Tuning a minibinder against a protein-glutamate methylesterase

The target is a bacterial protein-glutamate methylesterase, used here with this sequence: MKKNPLKTLPKKSGFINTKPIYKALVIGVSAGGLKALTALIPALPKDFPLAIIIVQHRKHETDDYLVPYLNDLSEMSVTAATIGAPLVAGFVYIAPSGYHLLVERDCTFSLSIDTRVNYSIPSIDVLFDSAAICYQEQLIGLILTGANHDGSLGLKNINLYRGLSLVQQPATAEYAAMPLAAIEASQIDHIIPLNDIANFLTTLVMSR

The starting design is a minibinder of 70 residues: MSLLEEMEELAKEIEKEVEKTGNENMAELLDGHRRMIEKYKEELKSGEPKIDREGFNNIKKMFEILKERQ

In silico complex, binder last:
């Protein structure tokens, strides 16, 4: 099995050398999310070459603890997403509660106060849709454990913009409803057991 | 010192660190921070900027984190 980047790049990314073509990973997660994020984010190396953006459905008081908790456990730097902030590789950005988080075309964040989407604010679909337009084939979308269907259409849109779609294997999810809904809504590129996701991502984006 | 002046001073500090270390993530932060400055200047002309001290303080925090982790 020989590496031939030109033959193995079905997308029109324009990158034919050995560098990774992905720039961003967006993650949607709900019920069971703290445990799932704790299994995934600390397992990523500090030189992970993507910016990571997370919508975790949660109440406001969880915001007080999620960022510092994950940051203390992780080699990557975990911080809150703020208006106008750039997306920088090596950082994990947590969407604040009470706002929809969007990625603008210049790769900066904006926040929107609007009605709930899929009974949620922040909504996973809102993040995924805006990121898909910005990053297109350079985007990886990932749905983890949760009890509703937010993120299913956004992950479908990531695929429509030639990005990569990942879903946590439902059997490994504390709440399988959200992974199952995503799988039912579109063709998912990879369905991966929770404890294998970090290694899959690292191999995919840091390949030799 | 105005917020804009503080933002421009931070850009100089980040630039010095990039020149010293060649850190690619730091260079990405510098590029992003310069775009933030330009957006802030445009917002000032419209009279109600959305970019504020919280966003600036976040860039400062990111800079210190990158310095610590390199």
């Amino acid at each position: 099995m020989k590496k031939n980047p030109l033959k193995t790049l079905p997308k029109k990314s324009g990158f034919i050398n050995t560098k990774p073509i992905y720039k961003a990973l967006v993650i949607g997660v709900s019920a069971g999310g703290l445990k799932a994020l704790t299994a995934l984010i600390p397992a990523l190396p500090k030189d992970f070459p993507l910016a990571i953006i997370i919508v975790q459905h949660r109440k406001h008081e969880t915001d007080d603890y999620l960022v510092p908790y994950l940051n203390d456990l992780s080699e990557m730097s975990v911080t809150a997403a703020t208006i106008g902030a750039p997306l920088v590789a090596g950082f994990v950005y947590i969407a604040p509660s009470g706002y929809h988080l969007l990625v603008e075309r210049d790769c900066t964040f904006s926040l929107s106060i609007d009605t709930r989407v899929n009974y949620s604010i922040p909504s996973i679909d809102v993040l995924f849709d805006s990121a898909a337009i910005c990053y297109q084939e350079q985007l990886i979308g990932l749905i983890l454990t949760g009890a509703n269907h937010d993120g299913s259409l956004g992950l479908k849109n990531i695929n429509l913009y030639r990005g990569l779609s990942l879903v946590q294997q439902p059997a490994t999810a504390e709440y399988a409803a959200m992974p199952l809904a995503a799988i039912e809504a579109s063709q998912i590129d990879h369905i991966i057991p929770l404890n294998d996701i970090a290694n899959f991502l690292t191999t995919l984006v840091m390949s030799r | 010192m105005s917020l804009l002046e503080e933002m421009e001073e931070l850009a100089k500090e980040i630039e010095k660190e990039v020149e010293k270390t060649g850190n690619e993530n730091m260079a990405e932060l510098l590029d992003g921070h310069r775009r933030m400055i330009e957006k802030y200047k445009e917002e000032l002309k419209s009279g109600e900027p959305k970019i504020d001290r919280e966003g600036f303080n976040n860039i400062k925090k990111m800079f210190e984190i990158l310095k610590e982790r390199q």

Every structure and every effect on binding described here comes from computation, and none has been measured in the laboratory.

The first design makes the replacement M26L in the binder's second helix, and predicted binding is essentially unchanged. Neither methionine nor leucine keeps up any contact with the target from this position, so trading one hydrophobic side chain for another offers the interface nothing new. The starting sequence remains the working design, on which the next replacement is made.

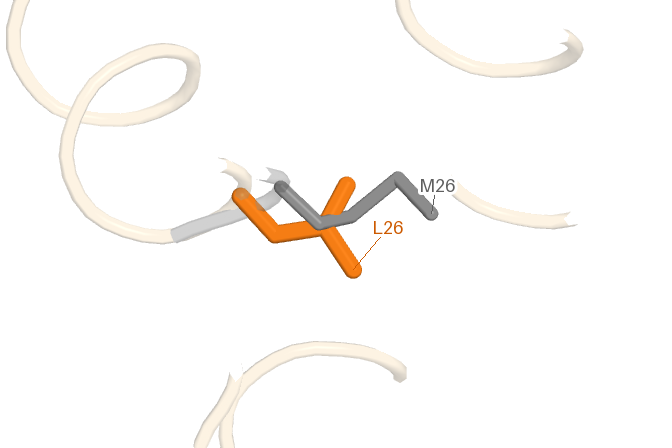
The M26L site, with the old side chain in gray and the new one in orange; target residues, blue in these close-ups, are too distant to appear here. Here and below, any dashes link polar atoms that lie close in one sampled model; a bond that most other predictions lack is treated as absent in the text.

With M36F, also in the second helix, the design comes out ahead in the prediction. The methionine only grazes I83 and G84 in a target loop, whereas the phenylalanine rests against G84. Glycine has no side chain and leaves its backbone accessible, which probably suits a broad, flat ring. Nearby, binder K39 settles against target T108, and binder I51 against target I83. M36F is carried forward.

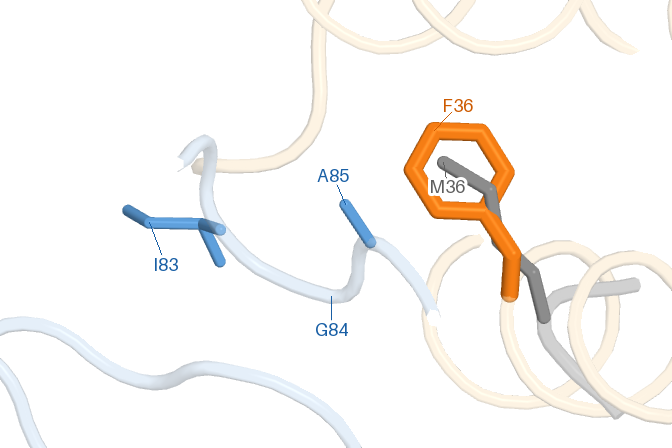
M36F beside target residues I83, G84 and A85.

The replacement M62I, in the third helix, scores far below the working design. Methionine lies against target V88, F91 and Y93, but isoleucine retains only F91. Isoleucine is shorter and branches next to the backbone, so it likely cannot reach across the same patch. Packing also disappears between binder E28 and target V88, binder K39 and target T108, and binder I65 and target S77. The working design keeps M62.

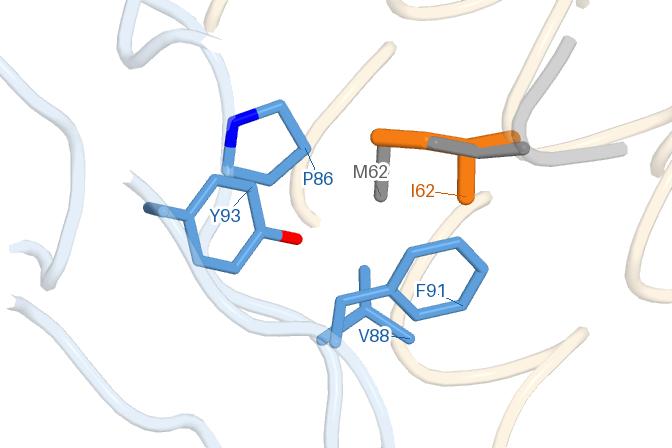
M62I with target residues P86, V88, F91 and Y93.

Next comes F36L, and the modelled interface deteriorates sharply. Phenylalanine covers target G84, but with leucine the binder can no longer be placed reliably on the target, so there are no new contacts to interpret. Since leucine is also hydrophobic, the result suggests that side-chain shape matters here as well as greasiness. F36 stays.

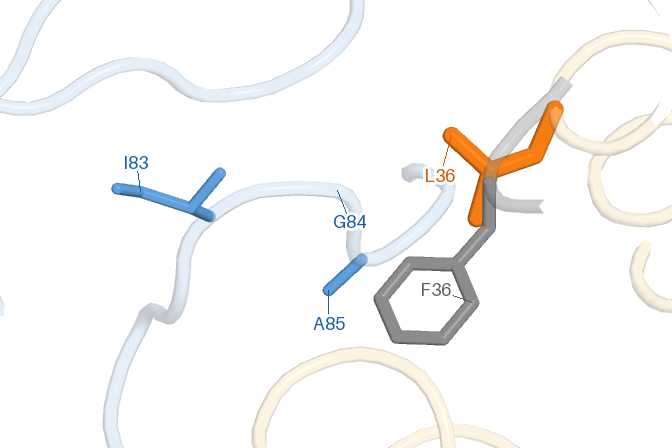
F36L next to target residues I83, G84 and A85.

A design carrying R35K in the second helix is expected to be a stronger binder. Arginine donates a hydrogen bond to the backbone of target D106. Lysine preserves that bond and also fits against target D106 and T108. Both side chains are positive, so the gain plausibly comes from the slimmer lysine lying closer to the surface than arginine's wide tip allows. K35 joins the working design.

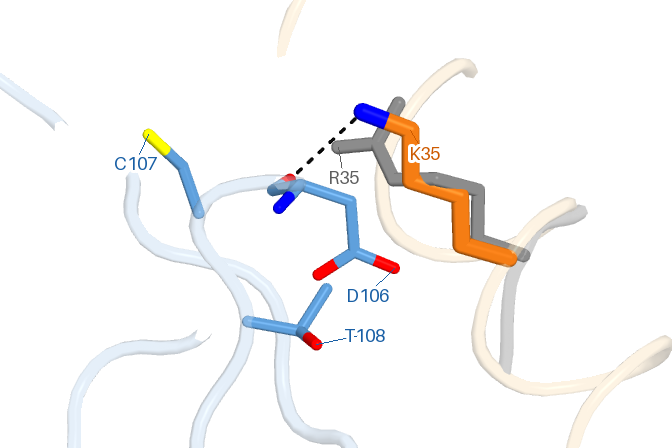
R35K with target residues D106, C107 and T108.

Predicted binding is greatly reduced by L66H in the third helix. Leucine makes a hydrophobic contact with the ring of target F91, and the histidine variant yields no dependable arrangement of the two proteins. A polar imidazole is probably a poor partner for this nonpolar spot, though there are no new contacts to confirm it. L66 is retained.

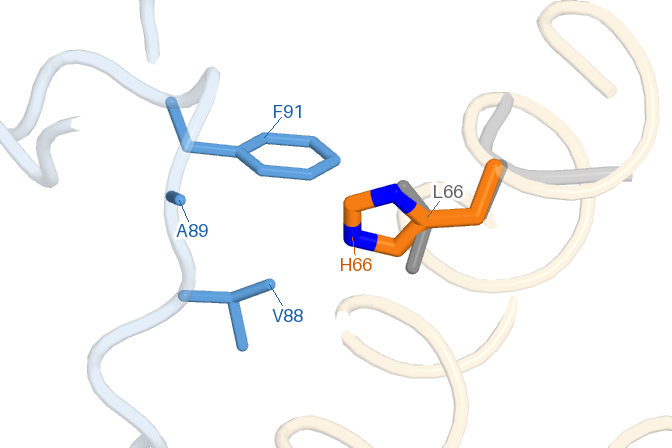
L66H laid onto the earlier design's pose, near target residues V88, A89 and F91.

The design with M62Q scores above the working design. At this stage the methionine touches target V88 and F91. Glutamine gives up V88 but lies against both F91 and Y93 and forms a hydrogen bond with Y93, while binder F36 extends its contact to target A85. Like methionine, and unlike isoleucine, glutamine is long and unbranched near the backbone. It seems to supply the necessary reach along with a polar tip suited to tyrosine. Q62 is adopted.

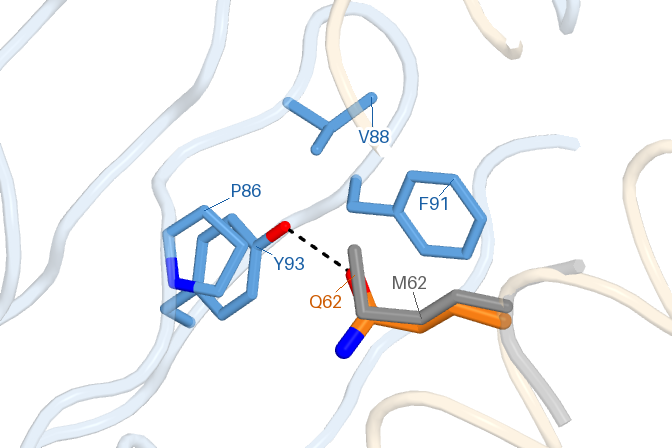
M62Q among target residues P86, V88, F91 and Y93.

Combining G32Y, F36L, K50I and I51Y puts the design far behind in the prediction. In the working design, G32 in the second helix skims target P86, and F36 covers target G84 and A85. In a binder loop, K50 meets target I83, and I51 meets target I83 and G84. The variant has no trustworthy placement. F36L is damaging alone and could account for this, but the effects of the other three cannot be separated. All four are discarded.

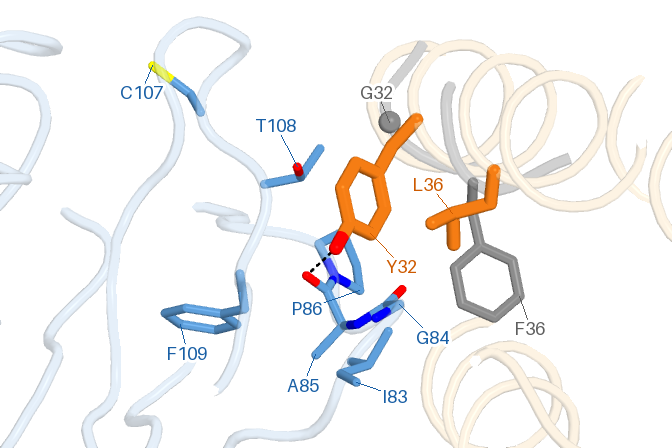
G32Y and F36L with target residues I83 to P86 and C107 to F109.

The set G32K, K35R, N58T and Q62F is expected to make a much weaker binder. Beforehand, binder G32 sits lightly by target P86, and binder N58 by target T79, A80 and T82, while K35 and Q62 hydrogen bond to target D106 and Y93 respectively. Afterwards, the binder's position is too uncertain to read. Undoing R35K and removing the glutamine's amide may both contribute, but no single replacement can be blamed. The working design stands.

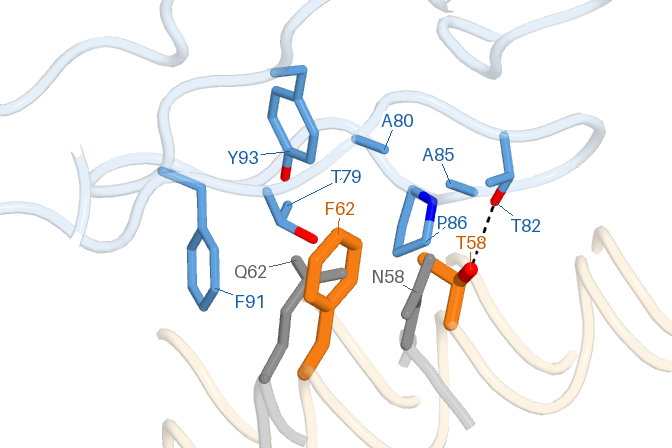
Q62F and N58T with target residues T79, A80, T82, A85, P86, F91 and Y93.

With F36H, the modelled interface deteriorates severely. Phenylalanine spans target G84 and A85, whereas histidine reaches only G84. Histidine is flat and aromatic too, but it is smaller and more polar, and so probably covers this loop less well while costing more to remove from water. A ring alone is apparently not enough, and F36 is kept.

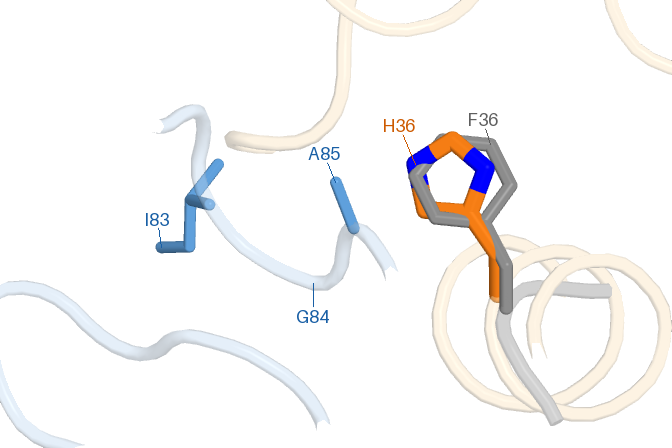
F36H alongside target residues I83, G84 and A85.

The replacement N25R, near the start of the second helix, leaves predicted binding about the same. Asparagine forms a hydrogen bond with the backbone of target A89. The longer arginine leans on A89 and bonds instead to the backbone of target D47 and F48, and binder E54 gains a contact with target T82. The added contacts bring no clear benefit, perhaps because fixing a flexible, exposed arginine in place has its own cost. N25 remains.

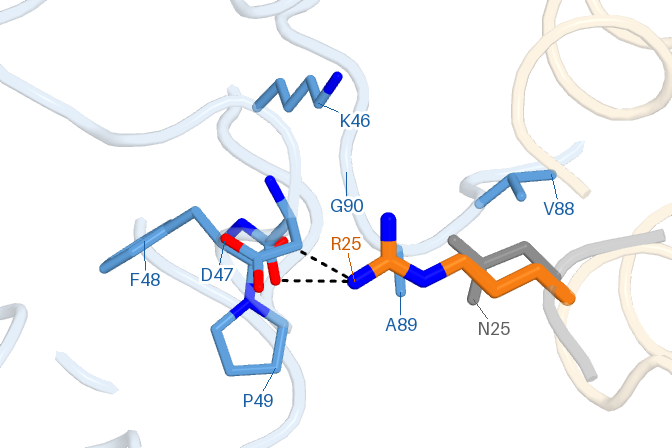
N25R with target residues K46 to P49 and V88 to G90.

Near the end of the third helix, R69K scores level with the working design. Arginine makes hydrogen bonds to target S77 and the backbone of target E75. Lysine only brushes those residues and target K46, M76 and G90. Losing the bonds costs little, which suggests that water can stand in for them at this edge of the interface. With nothing gained, the working design keeps R69.

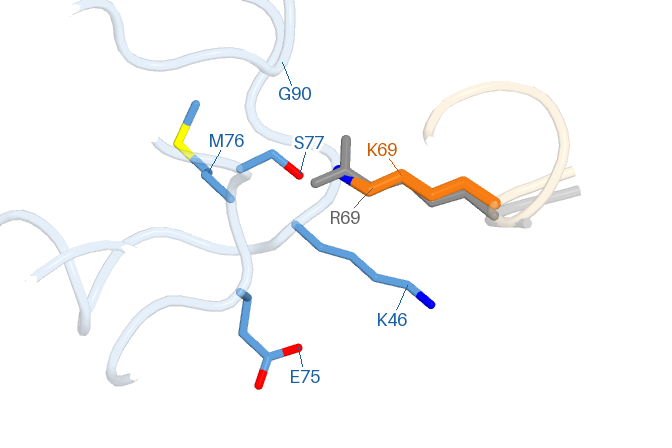
R69K near target residues K46, E75, M76, S77 and G90.

The F36N design comes out far behind in the prediction. Asparagine still touches target G84 and even adds a hydrogen bond to its backbone, but it loses phenylalanine's contact with target A85. The new bond evidently does not make up for a large nonpolar face, in keeping with the histidine result. The replacement is dropped.

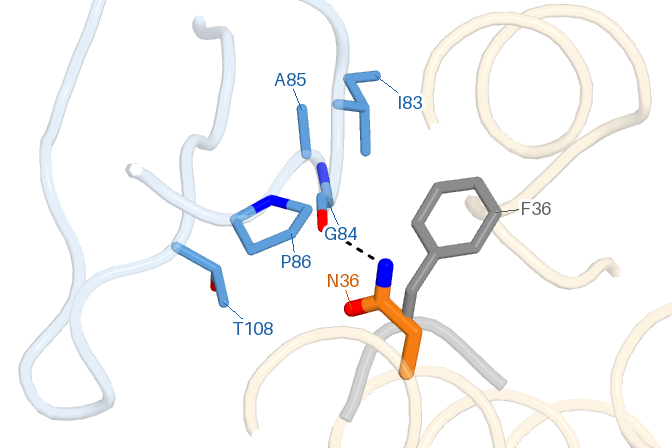
F36N with target residues I83, G84, A85, P86 and T108.

When H33Y, F36K, Q62L and I65V are made together, predicted binding is heavily reduced. In the working design, H33 lies at the fringe of target P86, F36 covers target G84 and A85, Q62 engages target F91 and Y93, and I65 rests on target S77 and F91. No reliable complex emerges for the variant. Positions 36 and 62 are likely suspects, since both are sensitive to single replacements, but this design isolates neither. None of the four is kept.

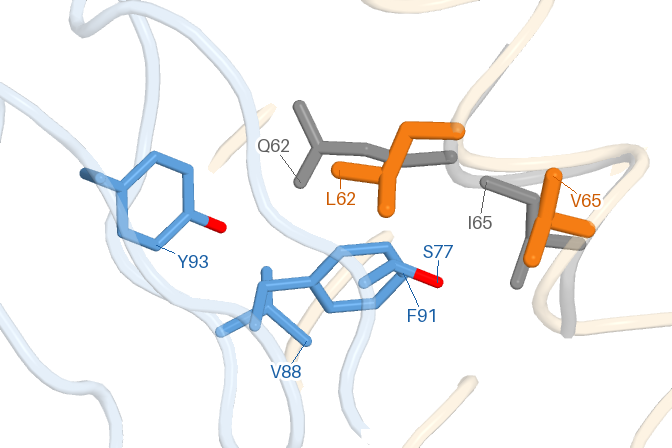
Q62L and I65V laid onto the earlier design's pose, with target residues S77, V88, F91 and Y93.

A design with K39S in the second helix is expected to be a weaker binder. Lysine forms a salt bridge with target D106 and lies along target T108, while serine makes no lasting contact. Short and uncharged, serine presumably can neither span the gap nor complement the aspartate's negative charge. K39 stays in place.

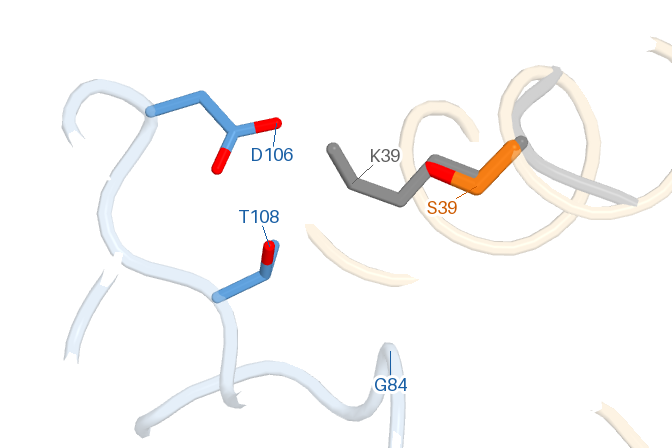
K39S with target residues G84, D106 and T108.

With A11L, I14M, N23D and H33F together, the modelled interface improves. Binder positions 11 and 14 in the first helix and 23 in the following loop have no persistent contact with the target before or after. F33 only grazes target P86, as the histidine does. The one gain is that binder N25 now nestles against target A89, so the contacts do little to explain the result. Better packing within the binder is a possibility, but no individual replacement can take the credit. All four are carried forward.

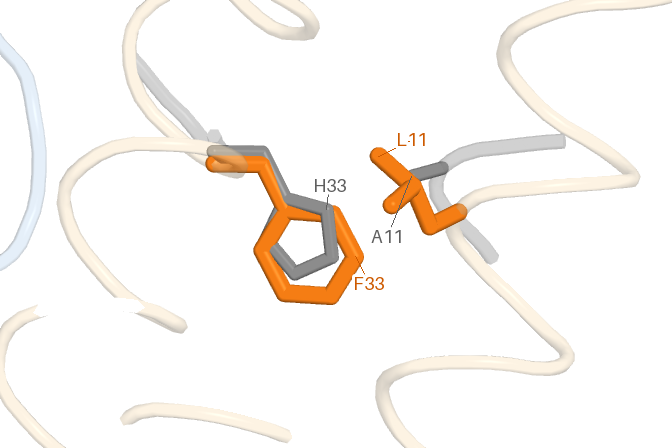
The H33F and A11L sites, with no target residue near enough to be drawn.

This last working design is the best overall and scores far above the starting design, with a confidently predicted interface. It carries A11L, I14M, N23D, H33F, R35K, M36F and M62Q.

Its sequence is: MSLLEEMEELLKEMEKEVEKTGDENMAELLDGFRKFIEKYKEELKSGEPKIDREGFNNIKKQFEILKERQ

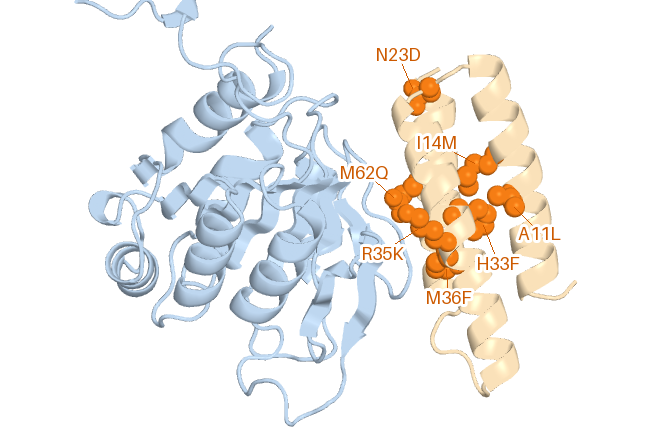
The whole final complex, with the target in pale blue, the binder in pale orange and the side chains that differ from the start as orange spheres.

Against this target, the predictions favor a binder whose second and third helices cover the target loop from I83 to A89 and the patches on either side. Binder position 36 does best with a large, flat, nonpolar ring over target G84 and A85. Phenylalanine beats methionine, and leucine, histidine and asparagine all fall far short of phenylalanine. Toward target D106 and T108, lysines are favored at binder positions 35 and 39, the first for a backbone hydrogen bond and a close fit, the second for a salt bridge.

At target F91 and Y93, the predictions favor a long, slender side chain at binder position 62, with glutamine the best of those tried, flanked by hydrophobic I65 and L66. Binder N25, E28 and L29 complete the modelled interface at target V88 and A89, as do binder K50, I51 and I59 along target I83 to P86, although most of these are not tested individually.

The replacements to avoid, as far as the predictions go, are smaller or more polar residues at binder position 36, isoleucine at 62, histidine at 66 and a short, neutral residue at 39. Binder positions 25 and 69 tolerate the replacements tried but gain nothing from them. Extra hydrogen bonds alone do not reliably improve predicted binding, and the single replacements that help here all add close packing against the target.